User: On one helix of the XisI protein, a charged glutamate sits among leucines and tyrosines. I have a nanobody design directed at that patch.

Target sequence: MDNVDRYSNLIKQLLQEYASYKSLNKDIERQFVCDTKNHHYQIVNMGWQNKIRVYGCTLHLDIKDGKIWIQHNTTEIEIAEKLVNLGVPKHDIVIGFHSPFKRKFTEYAVN

Starting nanobody: QGQLVESGGGLVQPGGSLRLSCADAGSSISIYILGWYRQAPGKERELVARIAPNGNTKYADFVKGRFTISRDNAKSTLYLQMNSLKPEDTAMYYCAKRPLLLPSPENDYWGQGTRVTVSA

Here is the predicted structure of the unmutated complex.
């Protein structure tokens, strides 16, 4: 099994499980939305809070050039550390929401 | 939905051994923190051992090297090897799995338990 397939299966399992748990606010739904052909994986929150529309991506992972890119994360989850604990080497993780310059000061891959 | 099913409990004499198994029929266990807990009559449920996806383990102090937790992700099965059993180990033994991304105890999935009785 090549790394892209292994990483895709891992991300799907993690995000499907995460989406299955009820939000503390029951008026907010958490959905796992993915494109397994182009390797885009998202958690999107949606619902209503006191007449205000809640809609947004809270977690976005890509697989790009054999590496997992963390493109967006507004959750409290340390997703890079969780991936390392599941056997993903740090050089296969890119903190995509950091500029390429800032990535040089992390333990993860620059690209 | 997955359902955890414990097995391997039974009656054993002091100093004996048992191997508990916990199978997850509904899902892979690879993304979960797994644990064994026990509850004696009239007592609160307590941790026996825990194993993380990376293989790191934690044991309760009362284990004192007598028990070994292990996981086989390919078989979706958690084990507890129990050696040098004592009467005070008599309890219902439960397995649990905890989501890695939501690791609060209230999110644990529990089995129904297997009984271990240690008596002369």

How do they meet?

Model: Every structure and outcome here comes from a model's prediction, not from an experiment. Numbering runs sequentially along each chain, with no antibody scheme. The glutamate is target E17, which hydrogen-bonds to binder Y32 in CDR1 and Y109 in CDR3. Binder L100, L101 and L102 lie across a largely hydrophobic surface spanning two helices, while CDR2 reaches target N85 and L86.

User: Take Y32->N, P99->Y and L101->F. Binder Y32 bonds to target E17; in CDR3, P99 rests on target Y21, and L101 nestles among target L14, Y18, I77, I79 and K82. True or false: this mutant and the start are predicted to bind about equally?

Model: False; the mutant is predicted to bind far worse, and has no reliable pose. The added rings may crowd the interface, or asparagine may fall short of E17, but the effects cannot be separated. The start remains the working design.

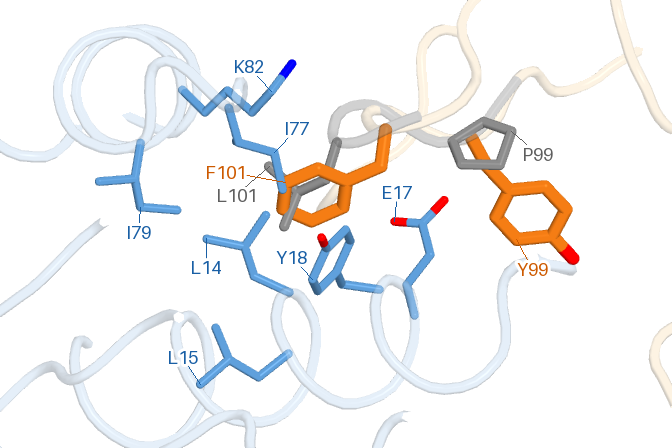
L101->F and P99->Y near target L14, E17, Y18, I77, I79 and K82, with old side chains gray, new ones orange and target residues blue. Only one of the repeated predictions is pictured each time, with dashes for its possible hydrogen bonds; the discussion ignores those that don't recur across predictions.

User: Assume A52->L is introduced in CDR2, where alanine makes no lasting target contact. Is binding predicted to drop?

Model: No, it is predicted to stay level. Leucine reaches target N85, but touching that polar side chain apparently adds little. The working design keeps alanine.

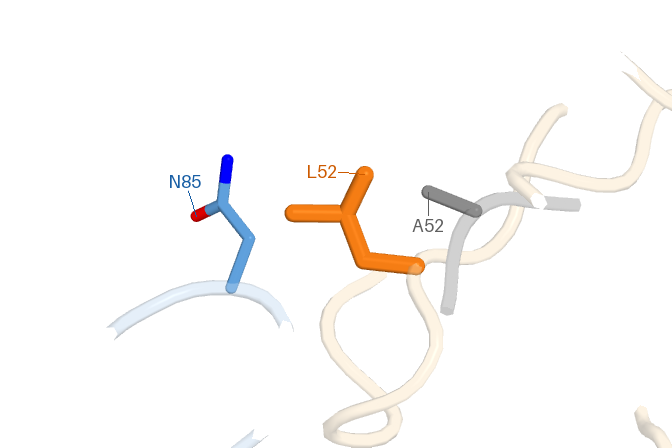
A52->L beside target N85.

User: Consider I31->V, L100->W and Y109->D. In CDR1, I31 touches target Q13, L14 and L86. Binder L100 lies against target K82 and L86, its backbone bonded to K82, and Y109 hydrogen-bonds to target E17 and Y21. Is predicted binding raised, lowered or preserved?

Model: Predicted binding is lowered, so none is kept, and the binder's placement is uncertain. Tryptophan may be too bulky, or aspartate may repel E17.

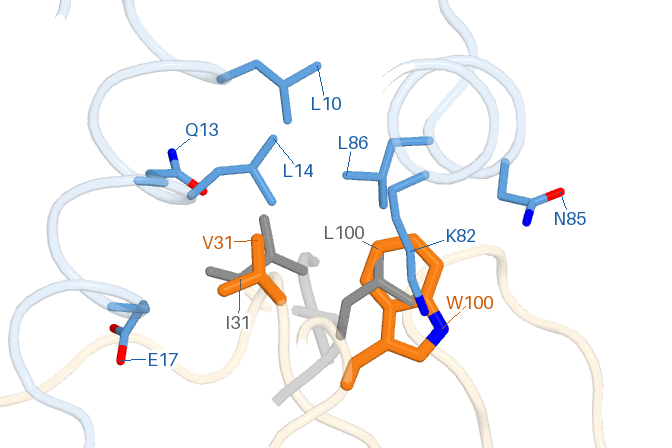
L100->W and I31->V near target Q13, L14, K82 and L86.

User: S104 in CDR3 has no persistent contact with the target. Claim: the S104->G mutant and the working design have about equal predicted binding. True or false?

Model: False; the mutant is predicted to bind worse and is set aside. No dependable pose emerges, and contacts don't explain the loss. Glycine might loosen the loop carrying the leucines.

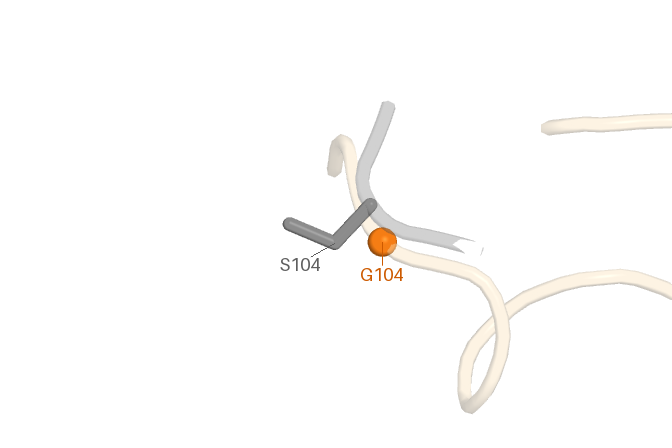
S104->G, with no target residue close enough to draw.

User: Assume L102->G, replacing a CDR3 leucine that leans on target Y18 and Y21. Does predicted binding drop?

Model: Yes, it is predicted to drop steeply, and the model cannot place the binder with confidence. Glycine probably leaves those aromatic rings uncovered and makes the loop more flexible. Leucine stays.

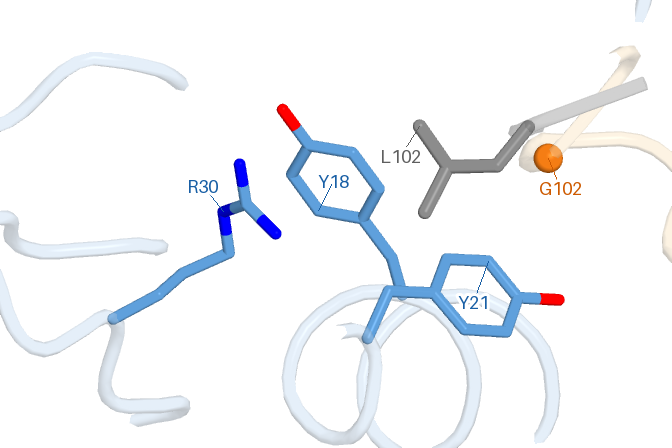
L102->G near target Y18, Y21 and R30.

User: Consider S28->T with Y109->R. S28 in CDR1 only grazes target Q13, while Y109 touches and hydrogen-bonds to target E17 and Y21. Does the pair raise, lower or preserve predicted binding?

Model: It raises predicted binding, and both mutations enter the working design. Binder T28 settles against Q13. Binder R109 forms a salt bridge with E17, hydrogen-bonds to target S20 and Y21, and lies along Y21. A positive charge plausibly suits the glutamate, though either mutation could supply the gain.

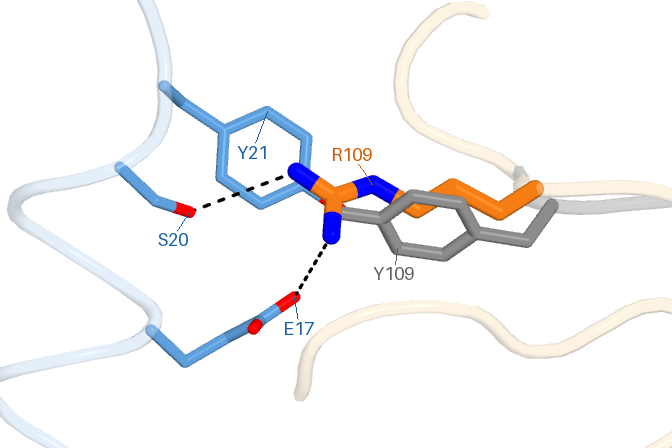
Y109->R with target E17, S20 and Y21.

User: Now S30->R, I31->F and Y32->R, all in CDR1. S30 brushes target Q13 and L86, I31 touches target Q13 and L14, and Y32 bonds to target E17. True or false: predicted binding stays about equal?

Model: False; it is predicted to be far worse, with no trustworthy pose. Phenylalanine may not fit against the helices, or the arginines may crowd in too much charge. The working design is unchanged.

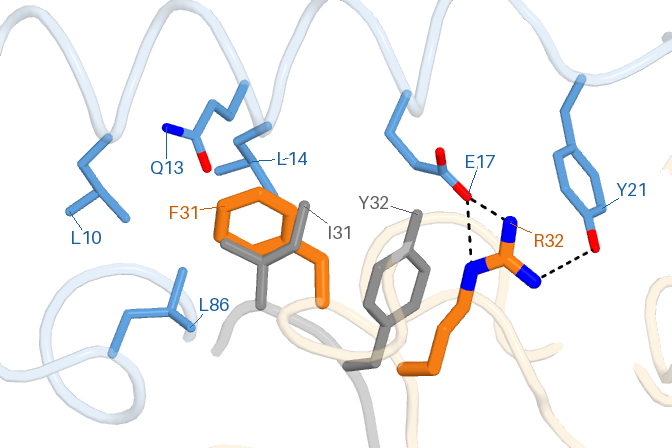
I31->F and Y32->R near target Q13, L14, E17 and L86.

User: Assume S30->M and L101->V. Binder S30 skims target Q13 and L86, and L101 sits among target L14, Y18, I77, I79 and K82. Is binding predicted to drop?

Model: Yes, it is predicted to drop, so neither is kept. Methionine reaches target L10. Valine touches target L14, E17 and Y18 but loses I77, I79 and K82. Binder I31 and P99 pick up target E17, and I31 also meets L86. Valine seems too short to span the site, although methionine may share the blame.

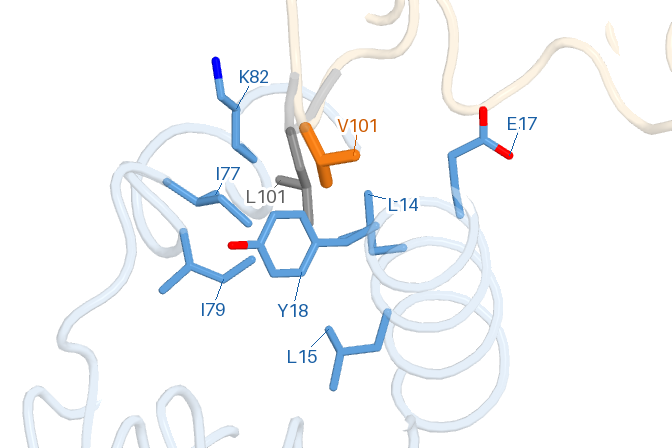
L101->V amid target L14, E17, Y18, I77, I79 and K82.

User: Consider T28->Q, P99->R and L101->M. Binder T28 touches target Q13, P99 rests on target Y21, and L101 fills the hollow lined by target L14, Y18, I77, I79 and K82. Is predicted binding raised, lowered or preserved?

Model: It is predicted to be much lower, and all three are discarded. With no reliable pose, any reason is tentative. Losing proline may relax the backbone just ahead of the leucines, and flexible methionine may fill the hollow less snugly than branched leucine. An effect of the glutamine cannot be excluded.

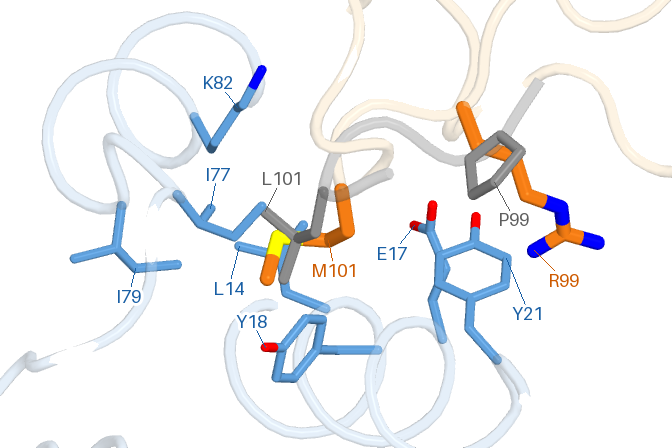
L101->M and P99->R near target L14, E17, Y18, Y21, I77, I79 and K82.

User: Take Y32->H alone, where the CDR1 tyrosine touches and hydrogen-bonds to target E17. Claim: mutant and working design are predicted to bind about equally. True or false?

Model: False; the mutant is predicted to bind better, and H32 joins the working design. Histidine keeps both interactions. Binder I31 gains target L86 and binder P99 gains E17, while R109 loses its salt bridge. The smaller ring may let neighbouring residues settle closer while still donating a hydrogen bond to the glutamate.

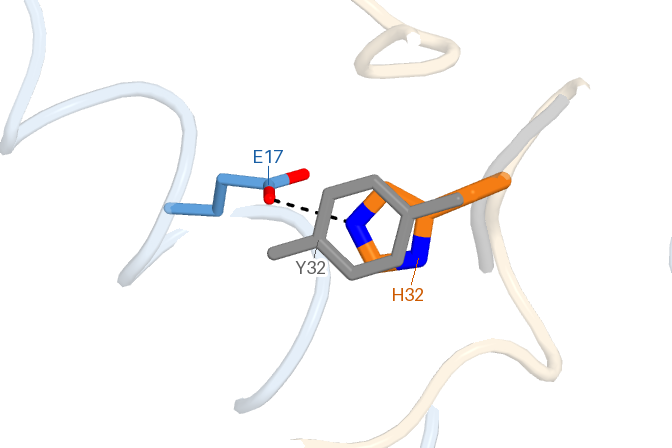
Y32->H beside target E17.

User: Assume L100->E. This CDR3 leucine lies against target K82 and L86, and its backbone hydrogen-bonds to K82. Is binding predicted to drop?

Model: Yes, it is predicted to drop sharply, so leucine stays. The new contacts look attractive: glutamate forms a salt bridge with target K82, touches target L14 and L86, and bonds through its backbone to E17 and K82. Binder T28 also gains contact with target Q13. The likely cost is stripping water from a charge placed between leucines and near the acidic E17, which one salt bridge may not repay.

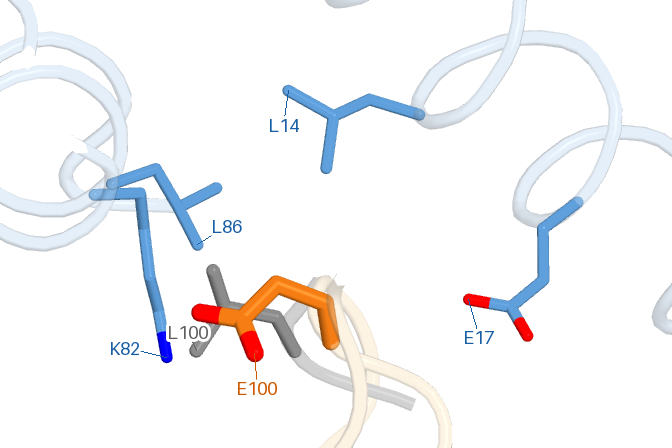
L100->E among target L14, E17, K82 and L86.

User: Consider I31->V, A52->L and D108->T. Binder I31 touches target Q13, L14 and L86, while A52 in CDR2 and D108 in CDR3 have no lasting contact. Do they raise, lower or preserve predicted binding?

Model: They raise predicted binding, and all three enter the working design. Valine keeps isoleucine's partners and adds target E17, binder L52 meets target N85, and T108 still makes no regular contact. Elsewhere, binder S30 hydrogen-bonds to target Q13, binder N54 bonds to the backbone of target V84, and binder L100 reaches N85. Binder N107 loses a backbone hydrogen bond to target Y21. The nanobody may be seating itself a little differently, but no single mutation can take the credit, and A52->L alone makes no clear difference in the starting design.

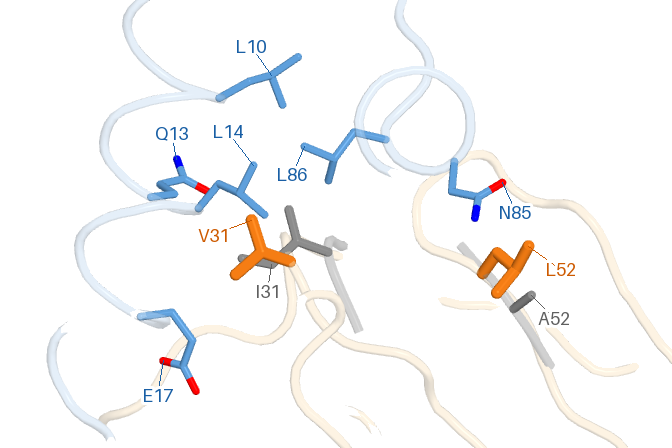
I31->V and A52->L near target Q13, L14, E17, N85 and L86.

User: Take V31->K, L52->Y and L102->Y. Binder V31 touches target Q13, L14, E17 and L86, binder L52 rests on target N85, and binder L102 leans on target Y18 and Y21. True or false: predicted binding stays about equal?

Model: False; the mutant is predicted to bind far worse and is dropped. Its position on the target is unclear. Lysine may bury a charge beside the target's leucines, or either tyrosine may be too large for its place.

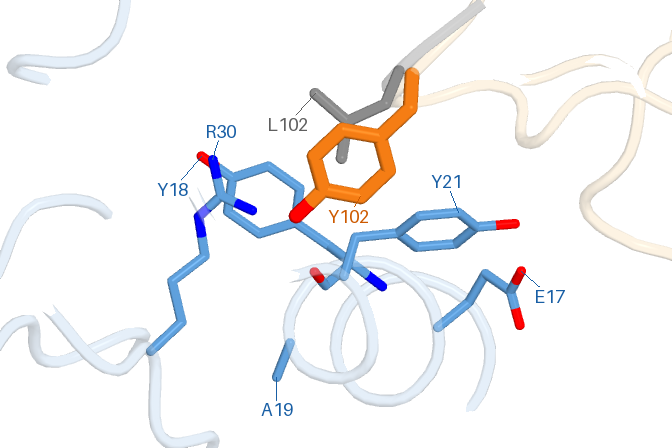
L102->Y, with the mutant laid onto the earlier design's pose, near target E17, Y18, Y21 and R30.

User: Assume V31->I, restoring the starting residue where valine touches target Q13, L14, E17 and L86. Is binding predicted to drop?

Model: No, it is predicted to stay level, and the working design keeps valine. Isoleucine touches Q13, L14 and L86 but not E17, and binder L100 loses target N85. Either of these beta-branched side chains seems to fit. That suggests the preceding gain owes more to binder L52, T108 or their combination than to valine.

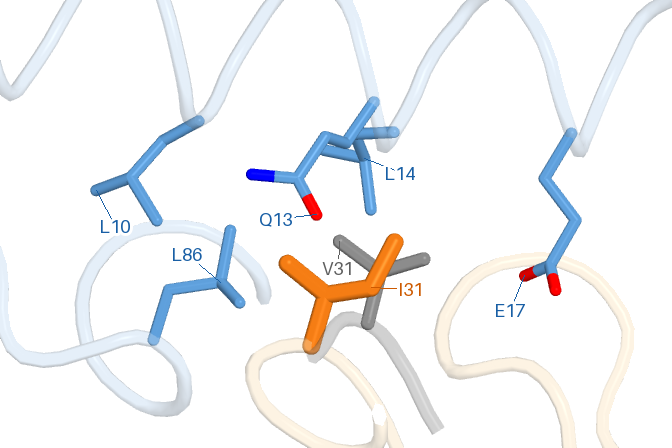
V31->I near target L10, Q13, L14, E17 and L86.

User: Consider V31->L with H32->Y. Binder V31 sits against target Q13, L14, E17 and L86, and binder H32 touches and hydrogen-bonds to E17. Is predicted binding raised, lowered or preserved?

Model: Predicted binding is greatly lowered, and neither is kept. Leucine has the same partners as valine. Tyrosine keeps the hydrogen bond but no longer rests against E17, and binder S30 loses its bond to target Q13. Undoing the favorable histidine probably explains part of the loss, and leucine, which branches farther from the backbone, may nudge CDR1 out of place.

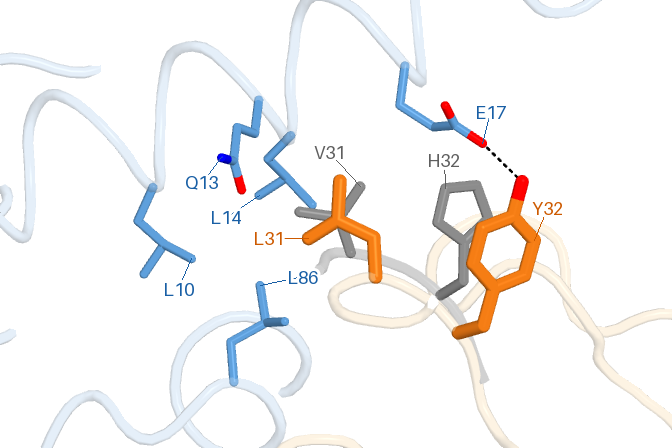
V31->L and H32->Y near target Q13, L14, E17 and L86.

User: Now N54->T and L100->R. In CDR2, N54 bonds to the backbone of target V84, touches target N85, and shares a backbone-to-backbone hydrogen bond with it. Binder L100 lies against target L14, K82, N85 and L86, its backbone bonded to K82. Claim: predicted binding stays about equal. True or false?

Model: False; it is predicted to be far worse, with no convincing pose, and the working design stands. Arginine would put a positive charge on a hydrophobic patch next to target K82, and threonine may be unable to reach V84. Either could account for the loss.

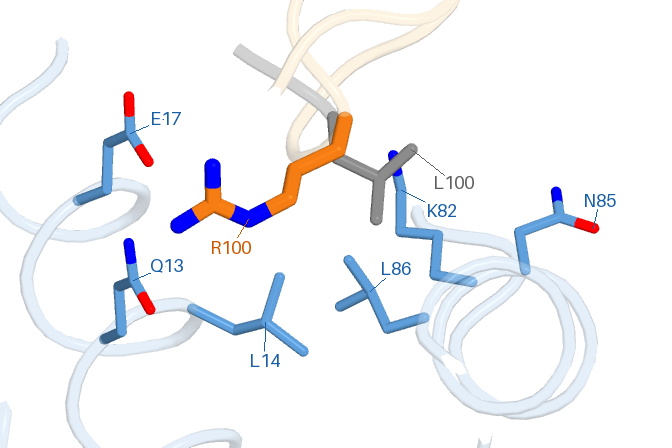
L100->R near target L14, E17, K82, N85 and L86.

User: Assume N54->Y alone, replacing the asparagine that hydrogen-bonds to the backbone at target V84 and N85. Is binding predicted to drop?

Model: Yes, a large drop is predicted, so asparagine stays. Tyrosine retains the backbone-to-backbone bond with N85 and lies on target L86 and G87, but the bond to V84 is gone. Exposed backbone at the end of a helix probably suits a small hydrogen-bonding side chain better than a large ring.

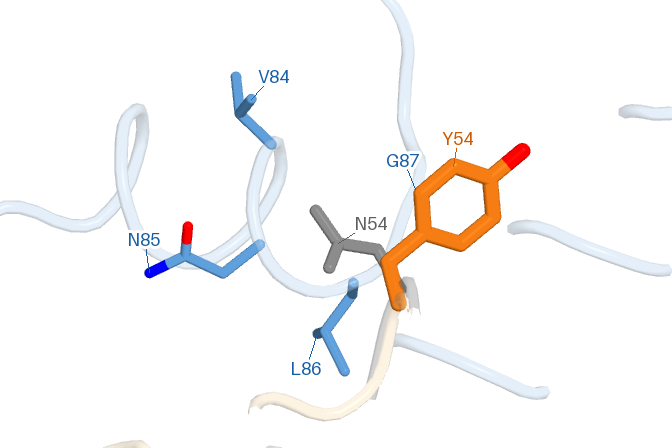
N54->Y beside target V84, N85, L86 and G87.

User: Consider L100->Q, where leucine touches target L14, K82, N85 and L86 and bonds through its backbone to K82. Does it raise, lower or preserve predicted binding?

Model: It lowers predicted binding severely and leaves the pose in doubt, so leucine is retained. Glutamine is neutral and close to leucine in size, yet fares poorly, as glutamate does. The problem is therefore probably polarity in general, beyond charge alone.

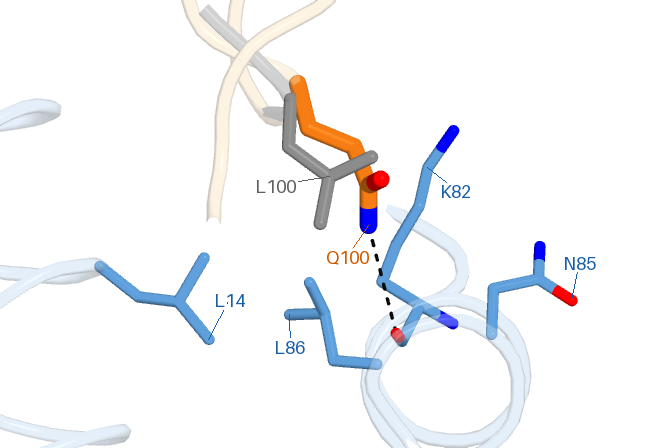
L100->Q near target L14, K82, N85 and L86.

User: Which design comes out best overall?

Model: The working design, carrying S28->T, I31->V, Y32->H, A52->L, D108->T and Y109->R. It is predicted to bind far better than the start, and its interface is modelled with confidence.

Final nanobody: QGQLVESGGGLVQPGGSLRLSCADAGSTISVHILGWYRQAPGKERELVARILPNGNTKYADFVKGRFTISRDNAKSTLYLQMNSLKPEDTAMYYCAKRPLLLPSPENTRWGQGTRVTVSA

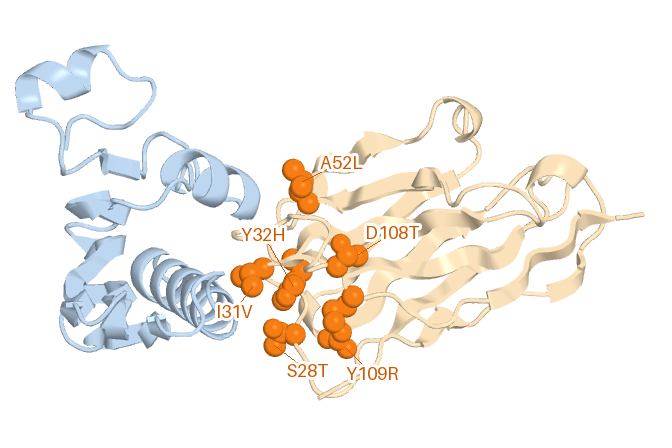
The whole final complex, with the target pale blue, the binder pale orange and the side chains that differ from the start as orange spheres.

User: What does this target want from a binder?

Model: The predictions favor a hydrophobic core of three CDR3 leucines. Binder L100 covers target L14, K82, N85 and L86, binder L101 reaches from target L14 and Y18 across to I77 and I79, and binder L102 lies on target Y18 and Y21, with binder P99 and N107 also against Y21.

Around that core they favor compact side chains: valine or isoleucine at binder position 31, histidine at 32 to bond with target E17, and asparagine at 54 for the backbone of target V84. Binder S30 adds a hydrogen bond to target Q13, and binder L52 and P53 rest on target N85 and L86. Binder T28 and R109 help as a pair, though neither holds a steady contact in the final complex.

They disfavor polar or charged residues at binder position 100, tyrosine at 54, and glycine at 102 or 104. Replacing P99 or L101, or putting leucine, phenylalanine or lysine at 31, also goes with weaker predicted binding, though only ever alongside other mutations. Even a new salt bridge is predicted to be a poor trade for the leucine at 100.